# Reading a Carrier Domain's Surface, One Mutation at a Time

The target is a carrier domain-containing protein from Corynebacterium. Carrier domains are small helical proteins that hold chemical cargo on a flexible arm while partner enzymes work on it.

Target sequence: MANDLTAQLQAHFSSGPAEESTSSAGDTYGELCQLIESVTGVNADDIERDKALADVDLRSLTMIELTVKAEEKFKVRLDEETVLGFSTVGDFVQYVEDHQ

The binder is a minibinder, a small protein built from helices.

Starting design: QEDVLERLKRYGKFFNILLKEDDQEFLDDYFEPKFKKLLKKVKKAKKDEAELEKILKEFKEILRTFRRIMKEFLKKKKKQ

In silico complex, binder last:
């Protein structure tokens, strides 16, 4: 039987090291939205999973900048054929989660 | 493990595909000369990890500079 104290410490310990991160920075979606903001200037809070990549100002240059940053941050491989196949922010997030 | 030369070739191909239809002259005059220099540096660096990391930083700076230039170009095109 798992100890109540041990479970509490594991939960608190998981959130404790995230003092530099906000509550949204602990997931792939939140991290990707921050990357999109850094590349495009679009507010991360205004980004939604169903939003088309073009609607968050991801175009030629910003798309490749995002790809380079995402490969480094998430340690995934993002081929041009793969990235050009994404329609929405959610498609990008799903691929990253599936290939981590 | 994908080496840096193959990664840069992939990024160059991606960049070329995305800009080919809109700005071939800018690609040929600005991006390709700088990119070809980076590829030569990668070949000379061989397996020197510190040098390869510097080359990747140079590529990111080229993209950052190019984004600023294209952002101004797109503003001008949109206004007209």
């Amino acid at each position: 039987m798992a100890n109540d104290l041990t479970a509490q410490l594991q939960a608190h310990f998981s959130s404790g090291p995230a003092e530099e991160s906000t509550s949204s920075a602990g997931d792939t979606y939140g991290e990707l939205c921050q990357l999109i903001e850094s590349v495009t200037g679009v507010n991360a809070d205004d980004i939604e999973r169903d939003k088309a990549l073009a609607d968050v100002d991801l175009r030629s240059l910003t798309m490749i900048e995002l790809t380079v940053k995402a490969e480094e941050k998430f340690k995934v491989r993002l081929d041009e054929e793969t990235v050009l196949g994404f329609s929405t922010v959610g498609d990008f997030v799903q691929y990253v989660e599936d290939h981590q | 493990q994908e080496d840096v030369l193959e990664r840069l070739k992939r990024y160059g191909k991606f960049f070329n595909i995305l800009l080919k239809e809109d700005d071939q002259e800018f690609l040929d005059d600005y991006f390709e000369p700088k990119f070809k220099k980076l590829l030569k540096k990668v070949k000379k660096a061989k397996k020197d990890e510190a040098e390869l990391e510097k080359i990747l930083k140079e590529f990111k700076e080229i993209l950052r500079t190019f984004r600023r230039i294209m952002k101004e170009f797109l503003k001008k095109k949109k206004k007209q």

The site on the target mixes grease and charge. Leu61, Met63, Ile64, Val68, Val83 and Leu84 offer hydrophobic surface. Around them sit acidic residues (Asp57, Glu65, Glu71, Glu72, Asp79, Glu80) and a few basic ones (Arg59, Lys69, Arg77). The binder meets this surface with its first and third helices.

All structures and outcomes below are computed: a prediction model judges each interface, and no experiment has confirmed any of it. Each candidate is compared with the reference, the best design so far, which at first is the starting design.

## Arg67→Met

Q: Arg67, on the binder's third helix, hydrogen-bonds to the backbone of the target's Val39, pairs with its Glu65 and lies against Leu61. Does Arg67→Met make the binder stick better to the target?

A: No, the predicted binding gets worse, and the reference stays. The model finds no reliable placement for the new side chain. A likely reason is that methionine has neither the charge nor the hydrogen-bonding groups that arginine uses here.

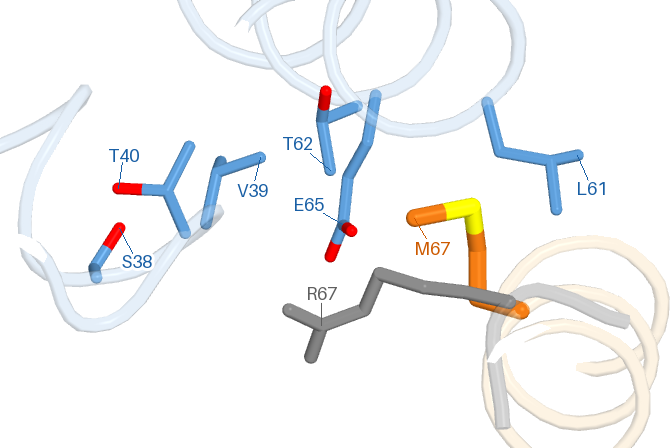
Binder mutation Arg67→Met, with the old side chain in gray, the new one in orange and target residues in blue, including Val39, Leu61 and Glu65. Only one of the repeated predictions is pictured each time, with dashes for its possible hydrogen bonds; the text goes by what most predictions agree on, which may be fewer bonds.

## Phe15→Thr

Q: Phe15, on the binder's first helix, rests on the target's Leu61 and Ile64. Weaker or stronger: the binder with Phe15→Thr?

A: Stronger, and by a wide margin, in the model's prediction. Thr15 keeps Ile64 but gives up Leu61, and nearby Leu19 loses its contact with the target's Ser60. The contacts alone don't explain so large a gain; perhaps the smaller side chain is simply easier to fit. This candidate becomes the reference.

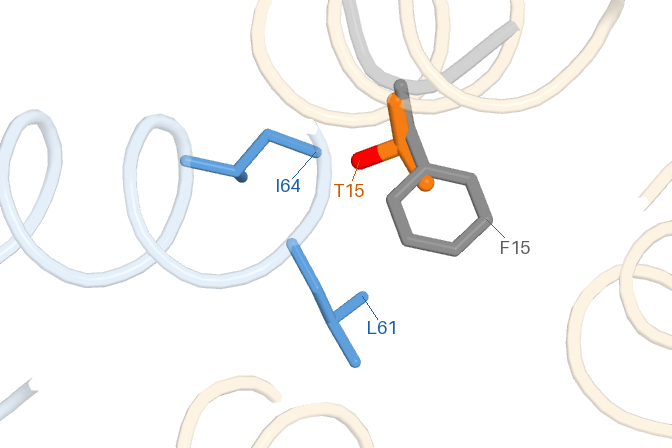
Binder mutation Phe15→Thr beside the target's Leu61 and Ile64.

## Arg7→Asp/Lys13→Phe/Phe14→Met/Phe66→Met

Q: On the binder's first helix, Arg7 only grazes the target's Glu71, Lys13 pairs with Glu80, and Phe14 covers Thr67, Glu80, Val83 and Leu84. On the third, Phe66 touches Leu61. What do these four mutations together do to the strength of the complex?

A: They are predicted to weaken it badly, so the reference stands. The modelled interface is too uncertain to read new contacts. Swapping two basic residues for an acidic and a neutral one probably suits this acidic stretch poorly, but the blame can't be divided among the four.

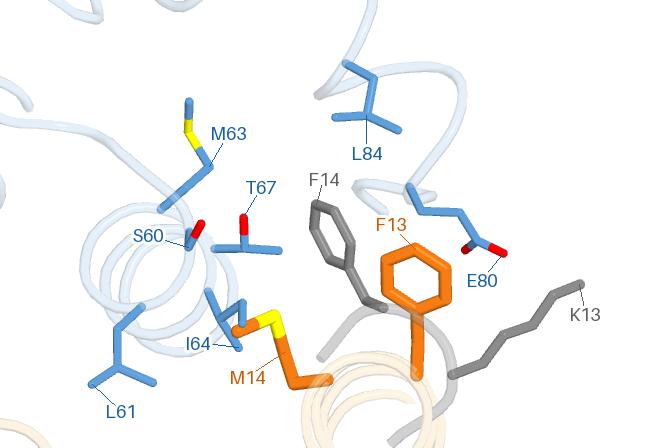
Binder mutations Phe14→Met and Lys13→Phe laid onto the earlier pose, near the target's Ile64, Thr67, Glu80 and Leu84.

## Phe14→Leu/Lys60→Leu/Lys71→Arg/Lys76→Arg

Q: Phe14 again covers the target's Thr67, Glu80, Val83 and Leu84. Lys60, on the binder's third helix, lies on Val68 and pairs with Glu72, while Lys71 and Lys76 have no lasting contact with the target. Rate the set: helps, hurts, or neutral?

A: Helps, according to the prediction, and the candidate becomes the reference. Leu14 swaps Val83 for Ile64, and Leu60 touches Glu65 and Val68. Lys60's salt bridge is gone, but the binder's Arg7 now pairs with Glu71 and Glu72. Leucine plausibly suits the greasy parts of this surface, though the four mutations can't be credited separately. The new arginines still touch nothing.

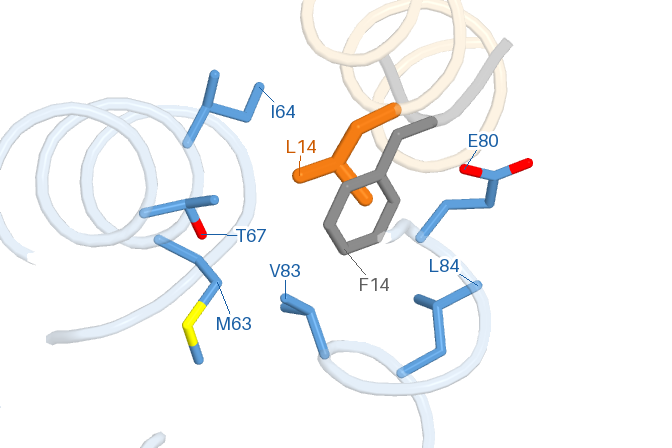
Binder mutation Phe14→Leu near the target's Ile64, Thr67, Glu80, Val83 and Leu84.

## Leu63→Met/Arg67→Met

Q: Leu63, on the binder's third helix, sits against the target's Ile64 and Glu65. Arg67 now pairs with Asp57, bonds to the backbone of Val39 and touches Leu61 and Thr62. Does this double mutation improve binding?

A: No, it is predicted to make binding much worse, and the reference is unchanged. Met63 keeps only Ile64. Met67 still lies on Leu61 and Thr62 but loses the salt bridge and the hydrogen bond, the likelier source of harm, since Arg67→Met also did poorly alone.

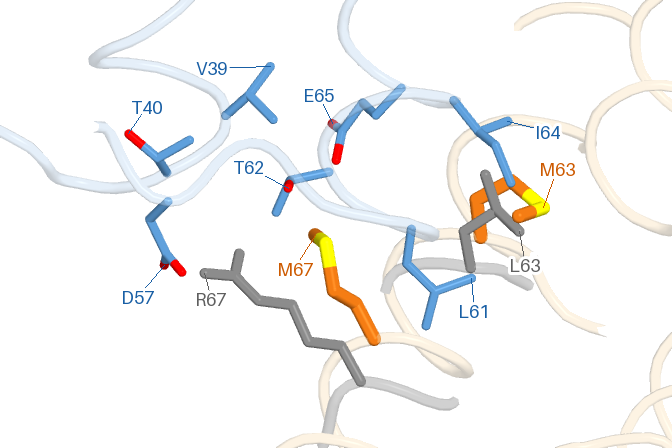
Binder mutations Arg67→Met and Leu63→Met near the target's Val39, Asp57, Leu61, Ile64 and Glu65.

## Tyr11→Val/Phe66→Ile

Q: Tyr11, on the binder's first helix, lies on the target's Val68 and Glu71 and hydrogen-bonds to Glu71. Phe66 touches Leu61. Weaker or stronger with both replaced?

A: Much weaker, the model expects, so the reference holds. Neither new side chain is placed with any certainty. Valine has no hydroxyl with which to replace tyrosine's hydrogen bond, which may be part of the problem, but the pair isn't separated here.

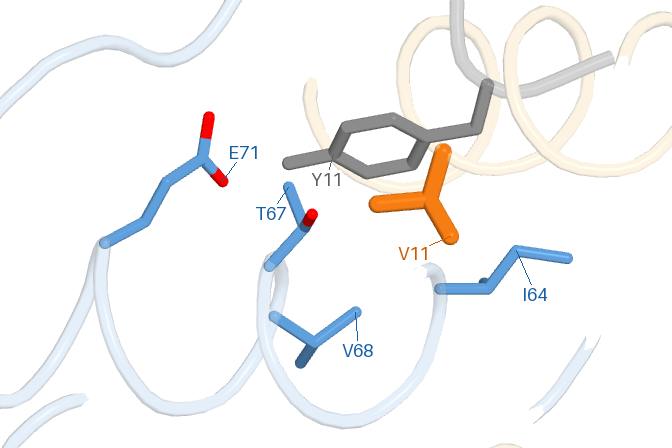
Binder mutation Tyr11→Val near the target's Ile64, Thr67, Val68 and Glu71.

## Arg10→His/Tyr11→Glu/Asp22→Glu/Leu63→Gln

Q: Arg10 of the binder pairs with the target's Glu71, bonds to the backbone of Leu78 and touches Arg77 and Asp79, despite sharing Arg77's charge. Tyr11 holds Val68 and Glu71, Asp22 just reaches Ser60, and Leu63 covers Ile64 and Glu65. What does changing all four do to the complex?

A: It is predicted to weaken the complex severely, and the reference remains. The pose is too unsure to show what replaces the old contacts. One plausible cause is Glu11, which would bring negative charge towards the target's Glu71, but any of the four could contribute.

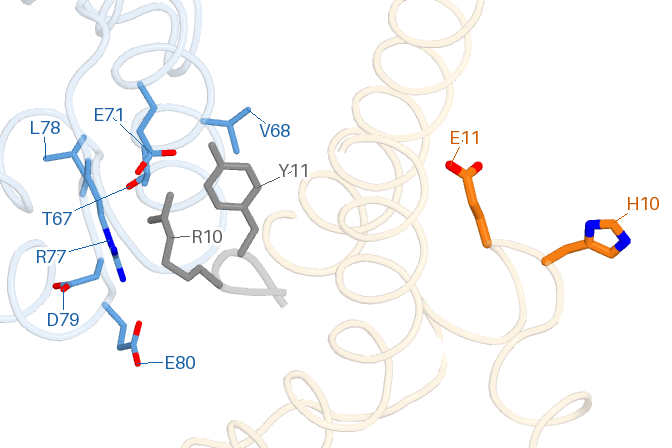
Binder mutations Arg10→His and Tyr11→Glu laid onto the earlier pose, near the target's Val68, Glu71, Arg77, Leu78 and Asp79.

## Glu2→Arg/Arg10→Lys/Leu14→Phe/Leu63→Glu

Q: Glu2, in the loop before the binder's first helix, comes only marginally near the target's Arg77. Arg10 pairs with Glu71, Leu14 covers Ile64, Thr67, Glu80 and Leu84, and Leu63 meets Ile64 and Glu65. Rate this foursome: helps, hurts, or neutral?

A: Hurts, and heavily, by the model's reckoning; the reference stays. No trustworthy contacts emerge for the new residues. Glu63 would put a charge against greasy Ile64 and close to acidic Glu65, a likely handicap, though the separate effects remain unknown.

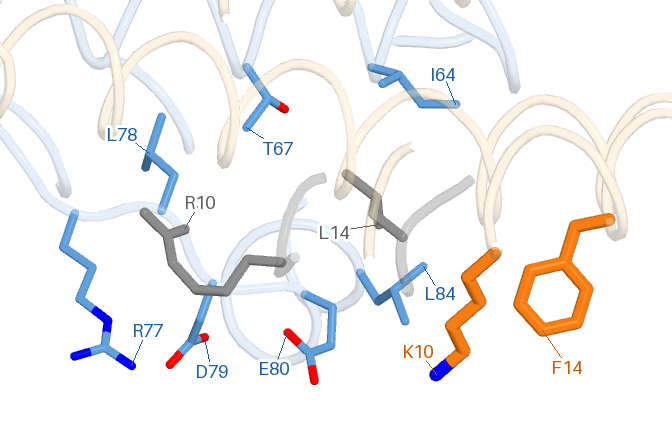
Binder mutations Arg10→Lys and Leu14→Phe laid onto the earlier pose, near the target's Ile64, Thr67, Arg77, Glu80 and Leu84.

## Arg7→Lys

Q: Arg7, on the binder's first helix, forms salt bridges with the target's Glu71 and Glu72. Does Arg7→Lys make the binder stick better?

A: No, predicted binding stays roughly where it was, so the reference is kept. Lys7 has only a marginal contact with Glu71. Keeping the positive charge near two acidic residues may be enough here.

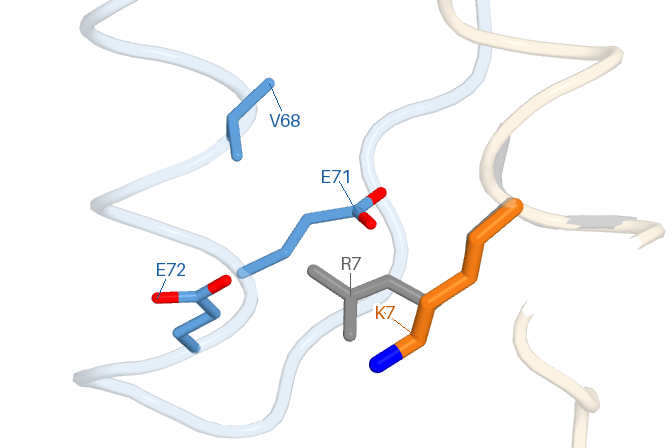
Binder mutation Arg7→Lys near the target's Val68, Glu71 and Glu72.

## Asp22→Asn/Lys47→Gly

Q: Asp22, late in the binder's first helix, barely reaches the target's Ser60, and Lys47, in a loop, has no steady contact. Weaker or stronger with both mutations?

A: Neither, the prediction says, and the reference doesn't change. Asn22 and Gly47 make no lasting contact with the target. That fits the old residues, which had little to lose.

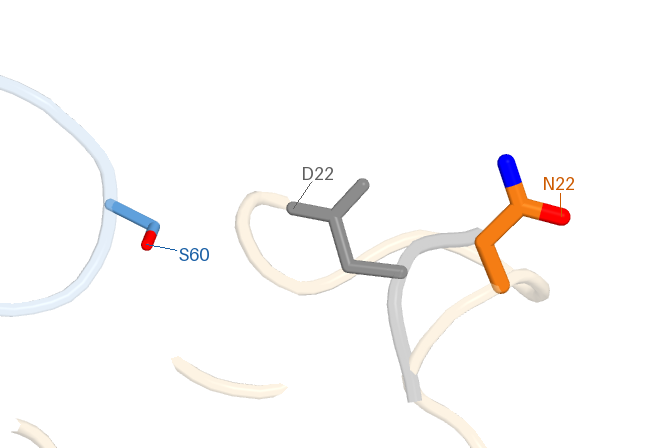
Binder mutation Asp22→Asn near the target's Ser60.

## Arg7→Lys/Tyr11→His/Thr15→Val/Leu19→Thr

Q: All four residues sit on the binder's first helix. Arg7 pairs with the target's Glu71 and Glu72, Tyr11 holds Val68 and Glu71, Thr15 touches Ile64, and Leu19 rests on Ser60 and Leu61. What do the mutations do to the strength of the complex?

A: They weaken it greatly in the model, and the reference survives. Lys7 keeps Glu72, His11 keeps both its partners, Val15 keeps Ile64 and Thr19 keeps Leu61. Nearby, Leu14 loses Thr67 and Leu18 loses its backbone hydrogen bond to Ser60. Threonine's smaller greasy surface at position 19 may matter, but contacts this well preserved don't account for so large a drop.

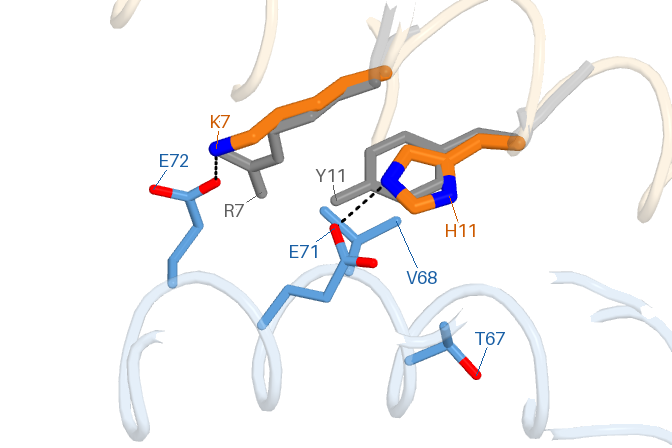
Binder mutations Tyr11→His and Arg7→Lys near the target's Thr67, Val68, Glu71 and Glu72.

## Leu18→Asn

Q: Leu18, on the binder's first helix, lies among the target's Ser60, Ile64 and Leu84, and its backbone hydrogen-bonds to Ser60. Rate Leu18→Asn: helps, hurts, or neutral?

A: Hurts, with a large predicted loss, and the reference stays. The model can't place Asn18 dependably. With just one residue changed, the effect belongs to this position, and the likely reason is polarity: asparagine is a poor match for Ile64 and Leu84.

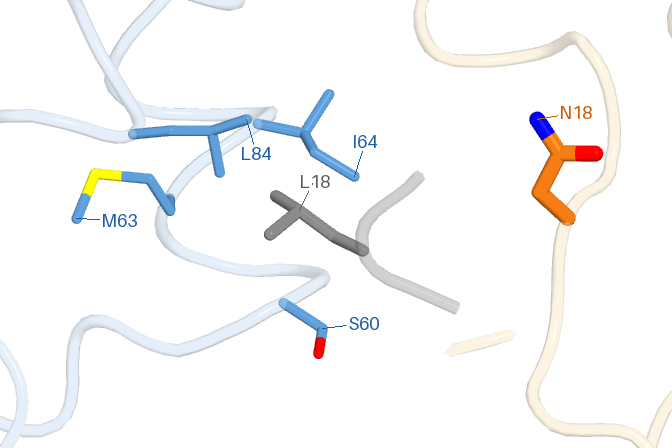
Binder mutation Leu18→Asn laid onto the earlier pose, near the target's Ser60, Met63, Ile64 and Leu84.

## Arg7→Trp/Tyr11→His

Q: Arg7 pairs with the target's Glu71 and Glu72, and its neighbor one turn along the binder's helix, Tyr11, holds Val68 and Glu71. Does this pair of mutations improve binding?

A: No, the computed binding is far worse, and the reference is untouched. The new contacts can't be read with confidence. Tryptophan can't supply the positive charge that faces those glutamates, a probable weakness, but His11 arrives with it and may share the blame.

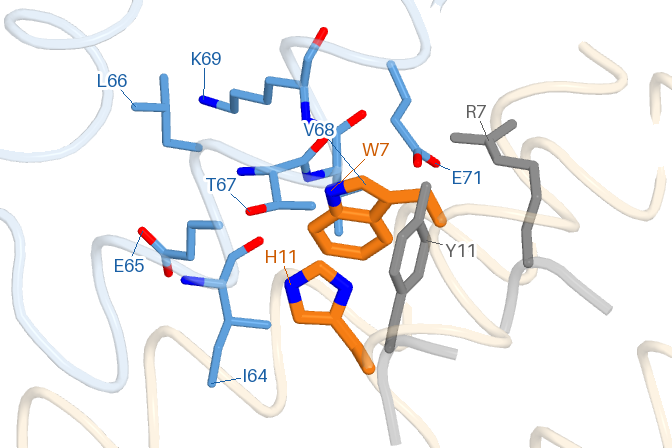
Binder mutations Tyr11→His and Arg7→Trp laid onto the earlier pose, near the target's Val68, Lys69 and Glu71.

## Phe66→Met/Met70→Glu

Q: On the binder's third helix, Phe66 touches the target's Leu61, while Met70 has no steady contact. Weaker or stronger with both changed?

A: Stronger, the model predicts, and this candidate becomes the reference. Met66 still covers Leu61, and Glu70 forms a salt bridge with the target's Arg59. Arg67 also adds a hydrogen bond to the backbone of Thr40. The new pairing of opposite charges is the likeliest benefit, though the two mutations aren't tested apart.

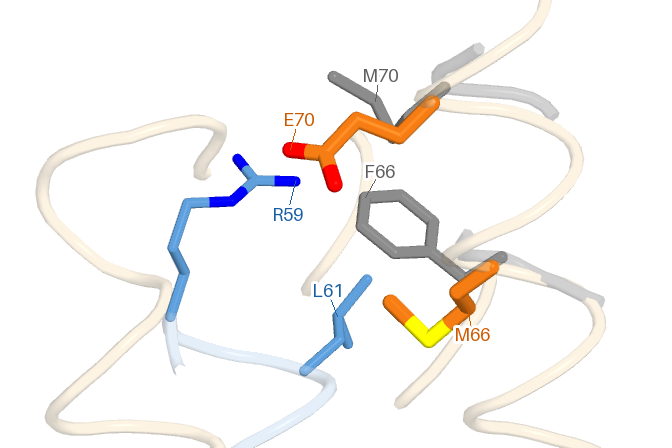
Binder mutations Phe66→Met and Met70→Glu near the target's Arg59 and Leu61.

## Glu2→Val/Arg67→Phe

Q: Glu2 of the binder now pairs with the target's Arg77, although acidic Glu71 is also close. Arg67 pairs with Asp57, bonds to the backbone of Val39 and Thr40, and touches Leu61 and Thr62. What does this double mutation do to the complex?

A: It weakens it, by prediction, so the reference stands. Val2 touches nothing lasting and Phe67 keeps only Thr62, while the binder's Glu6 picks up Arg77 and Leu18 reaches Met63. Both new side chains are uncharged, so the original salt bridges are lost, a plausible cause.

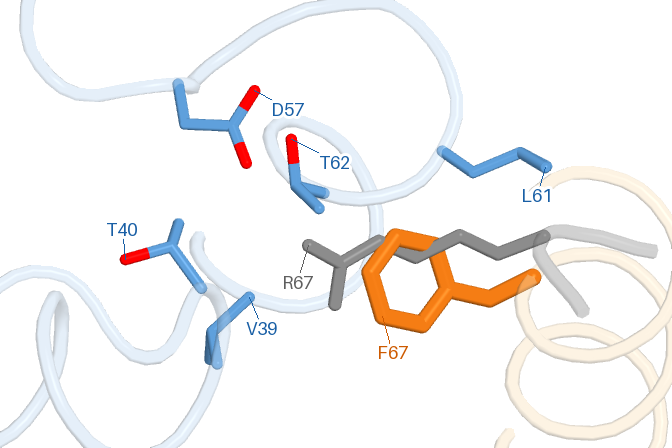
Binder mutation Arg67→Phe near the target's Val39, Thr40, Asp57, Leu61 and Thr62.

## Glu2→Ala

Q: Here Glu2, with its salt bridge to the target's Arg77 and its awkward closeness to Glu71, changes alone. Rate Glu2→Ala: helps, hurts, or neutral?

A: Hurts, the model suggests, and the reference remains. Ala2 has no steady contact. Glu6 again pairs with Arg77, but apparently doesn't make up for the lost charge at position 2.

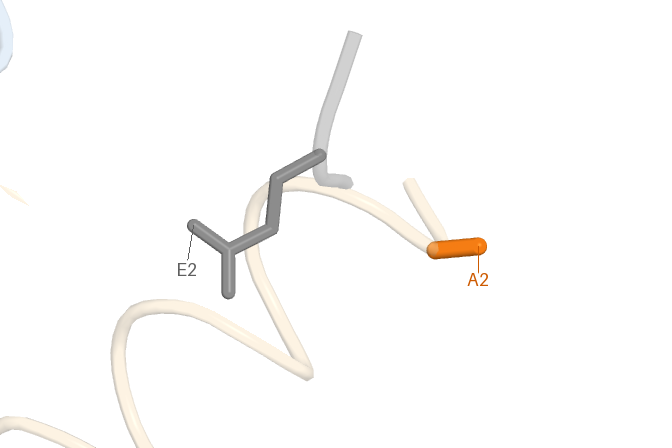
Binder mutation Glu2→Ala, the old binder laid onto the new pose, with no target residue close enough to be drawn.

## Asp22→Asn/Arg67→Gln

Q: Asp22 of the binder now hydrogen-bonds to the target's Ser60, and Arg67 keeps its pairing with Asp57, its backbone bonds to Val39 and Thr40, and its contacts with Leu61 and Thr62. Does the double mutation make the binder stick better?

A: No, the predicted strength hardly moves, and the reference is retained. Asn22 touches nothing steadily, but Gln67 rests on Leu61 and hydrogen-bonds to Glu65. Glutamine's ability to hydrogen-bond may explain why it is tolerated where methionine and phenylalanine fare worse.

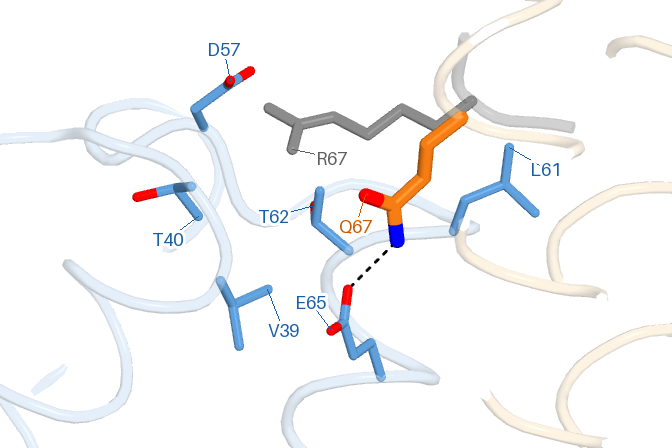
Binder mutation Arg67→Gln near the target's Val39, Asp57, Leu61, Thr62 and Glu65.

## Glu2→Asn/Leu18→Lys

Q: Glu2 pairs with the target's Arg77, and Leu18 nestles against Ser60, Ile64 and Leu84. Weaker or stronger with both replaced?

A: Weaker, in the model's estimate, so the reference holds. Neither Asn2 nor Lys18 keeps a steady contact, and the binder's Ile17 and Leu19 lose Glu80 and Ser60. A charged lysine is unlikely to suit the greasy spot that leucine filled, and losing Glu2's charge may add to the harm.

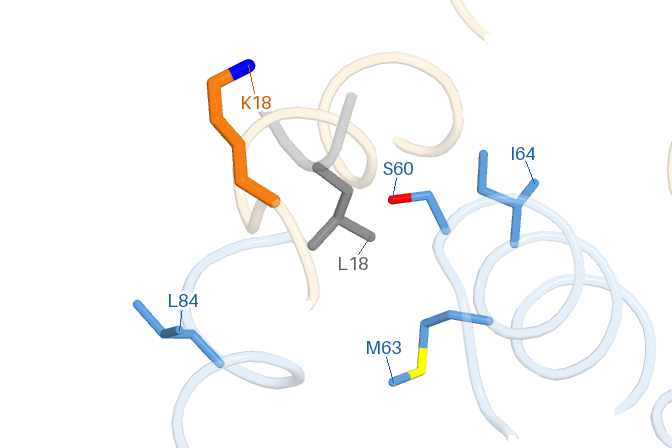
Binder mutation Leu18→Lys near the target's Ser60, Met63, Ile64 and Leu84.

## Tyr11→Gln/Glu70→Phe

Q: Tyr11 lies on the target's Val68 and hydrogen-bonds to Glu71, and Glu70 pairs with Arg59. What does replacing both do to the strength of the complex?

A: It is predicted to weaken it drastically, and the reference stays. The new side chains have no dependable placement. Phenylalanine can't form Glu70's salt bridge and glutamine lacks tyrosine's aromatic ring; either loss could matter.

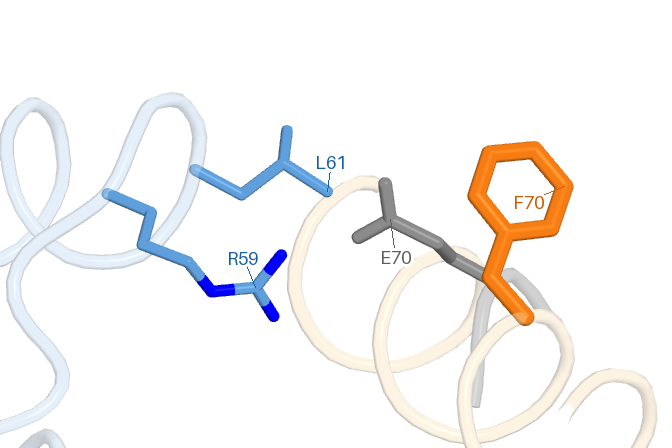
Binder mutation Glu70→Phe laid onto the earlier pose, near the target's Arg59 and Leu61.

## The best design

The best design is the candidate that introduced Phe66→Met/Met70→Glu, built on the earlier Phe15→Thr and Phe14→Leu/Lys60→Leu/Lys71→Arg/Lys76→Arg. It is predicted to bind far better than the starting design.

Final design: QEDVLERLKRYGKLTNILLKEDDQEFLDDYFEPKFKKLLKKVKKAKKDEAELEKILKEFLEILRTMRRIEREFLKRKKKQ

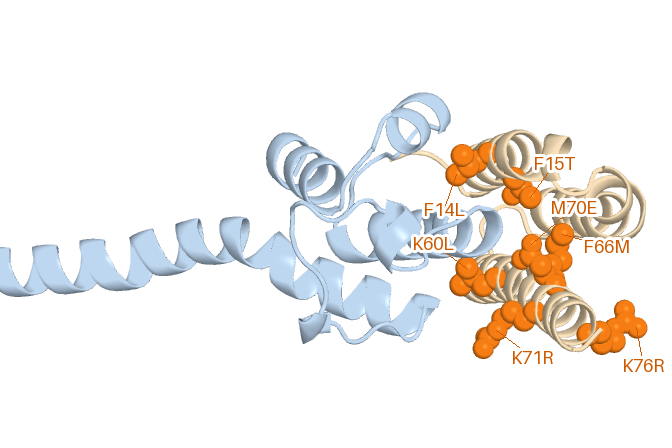
The whole final complex, with the target in pale blue, the binder in pale orange and the side chains that differ from the start as orange spheres.

## What this target wants from a binder

The predictions favor a greasy core with charges matched around it. Leu18 is the clearest core position: it faces Ser60, Ile64 and Leu84, and polar asparagine costs a great deal even alone. Leu14, Leu60 and Leu63 cover the neighboring surface, though their replacements were only tried in company. Position 15 favors small threonine over phenylalanine.

Around that core, the predictions favor a positive charge at position 7, facing Glu71 and Glu72, where lysine does about as well as arginine. They favor glutamate at position 2, near Arg77, and probably at position 70, near Arg59. Position 67 wants a side chain that can hydrogen-bond: arginine or, it seems, glutamine, but not methionine. Tyr11 looks important, as every candidate that changes it fares far worse, yet it never changes alone.

What to avoid, then, is polar or charged residues in the greasy core, and uncharged ones where a salt bridge is at work. Positions that hardly touch the target, such as 22 and 47, appear to leave more freedom.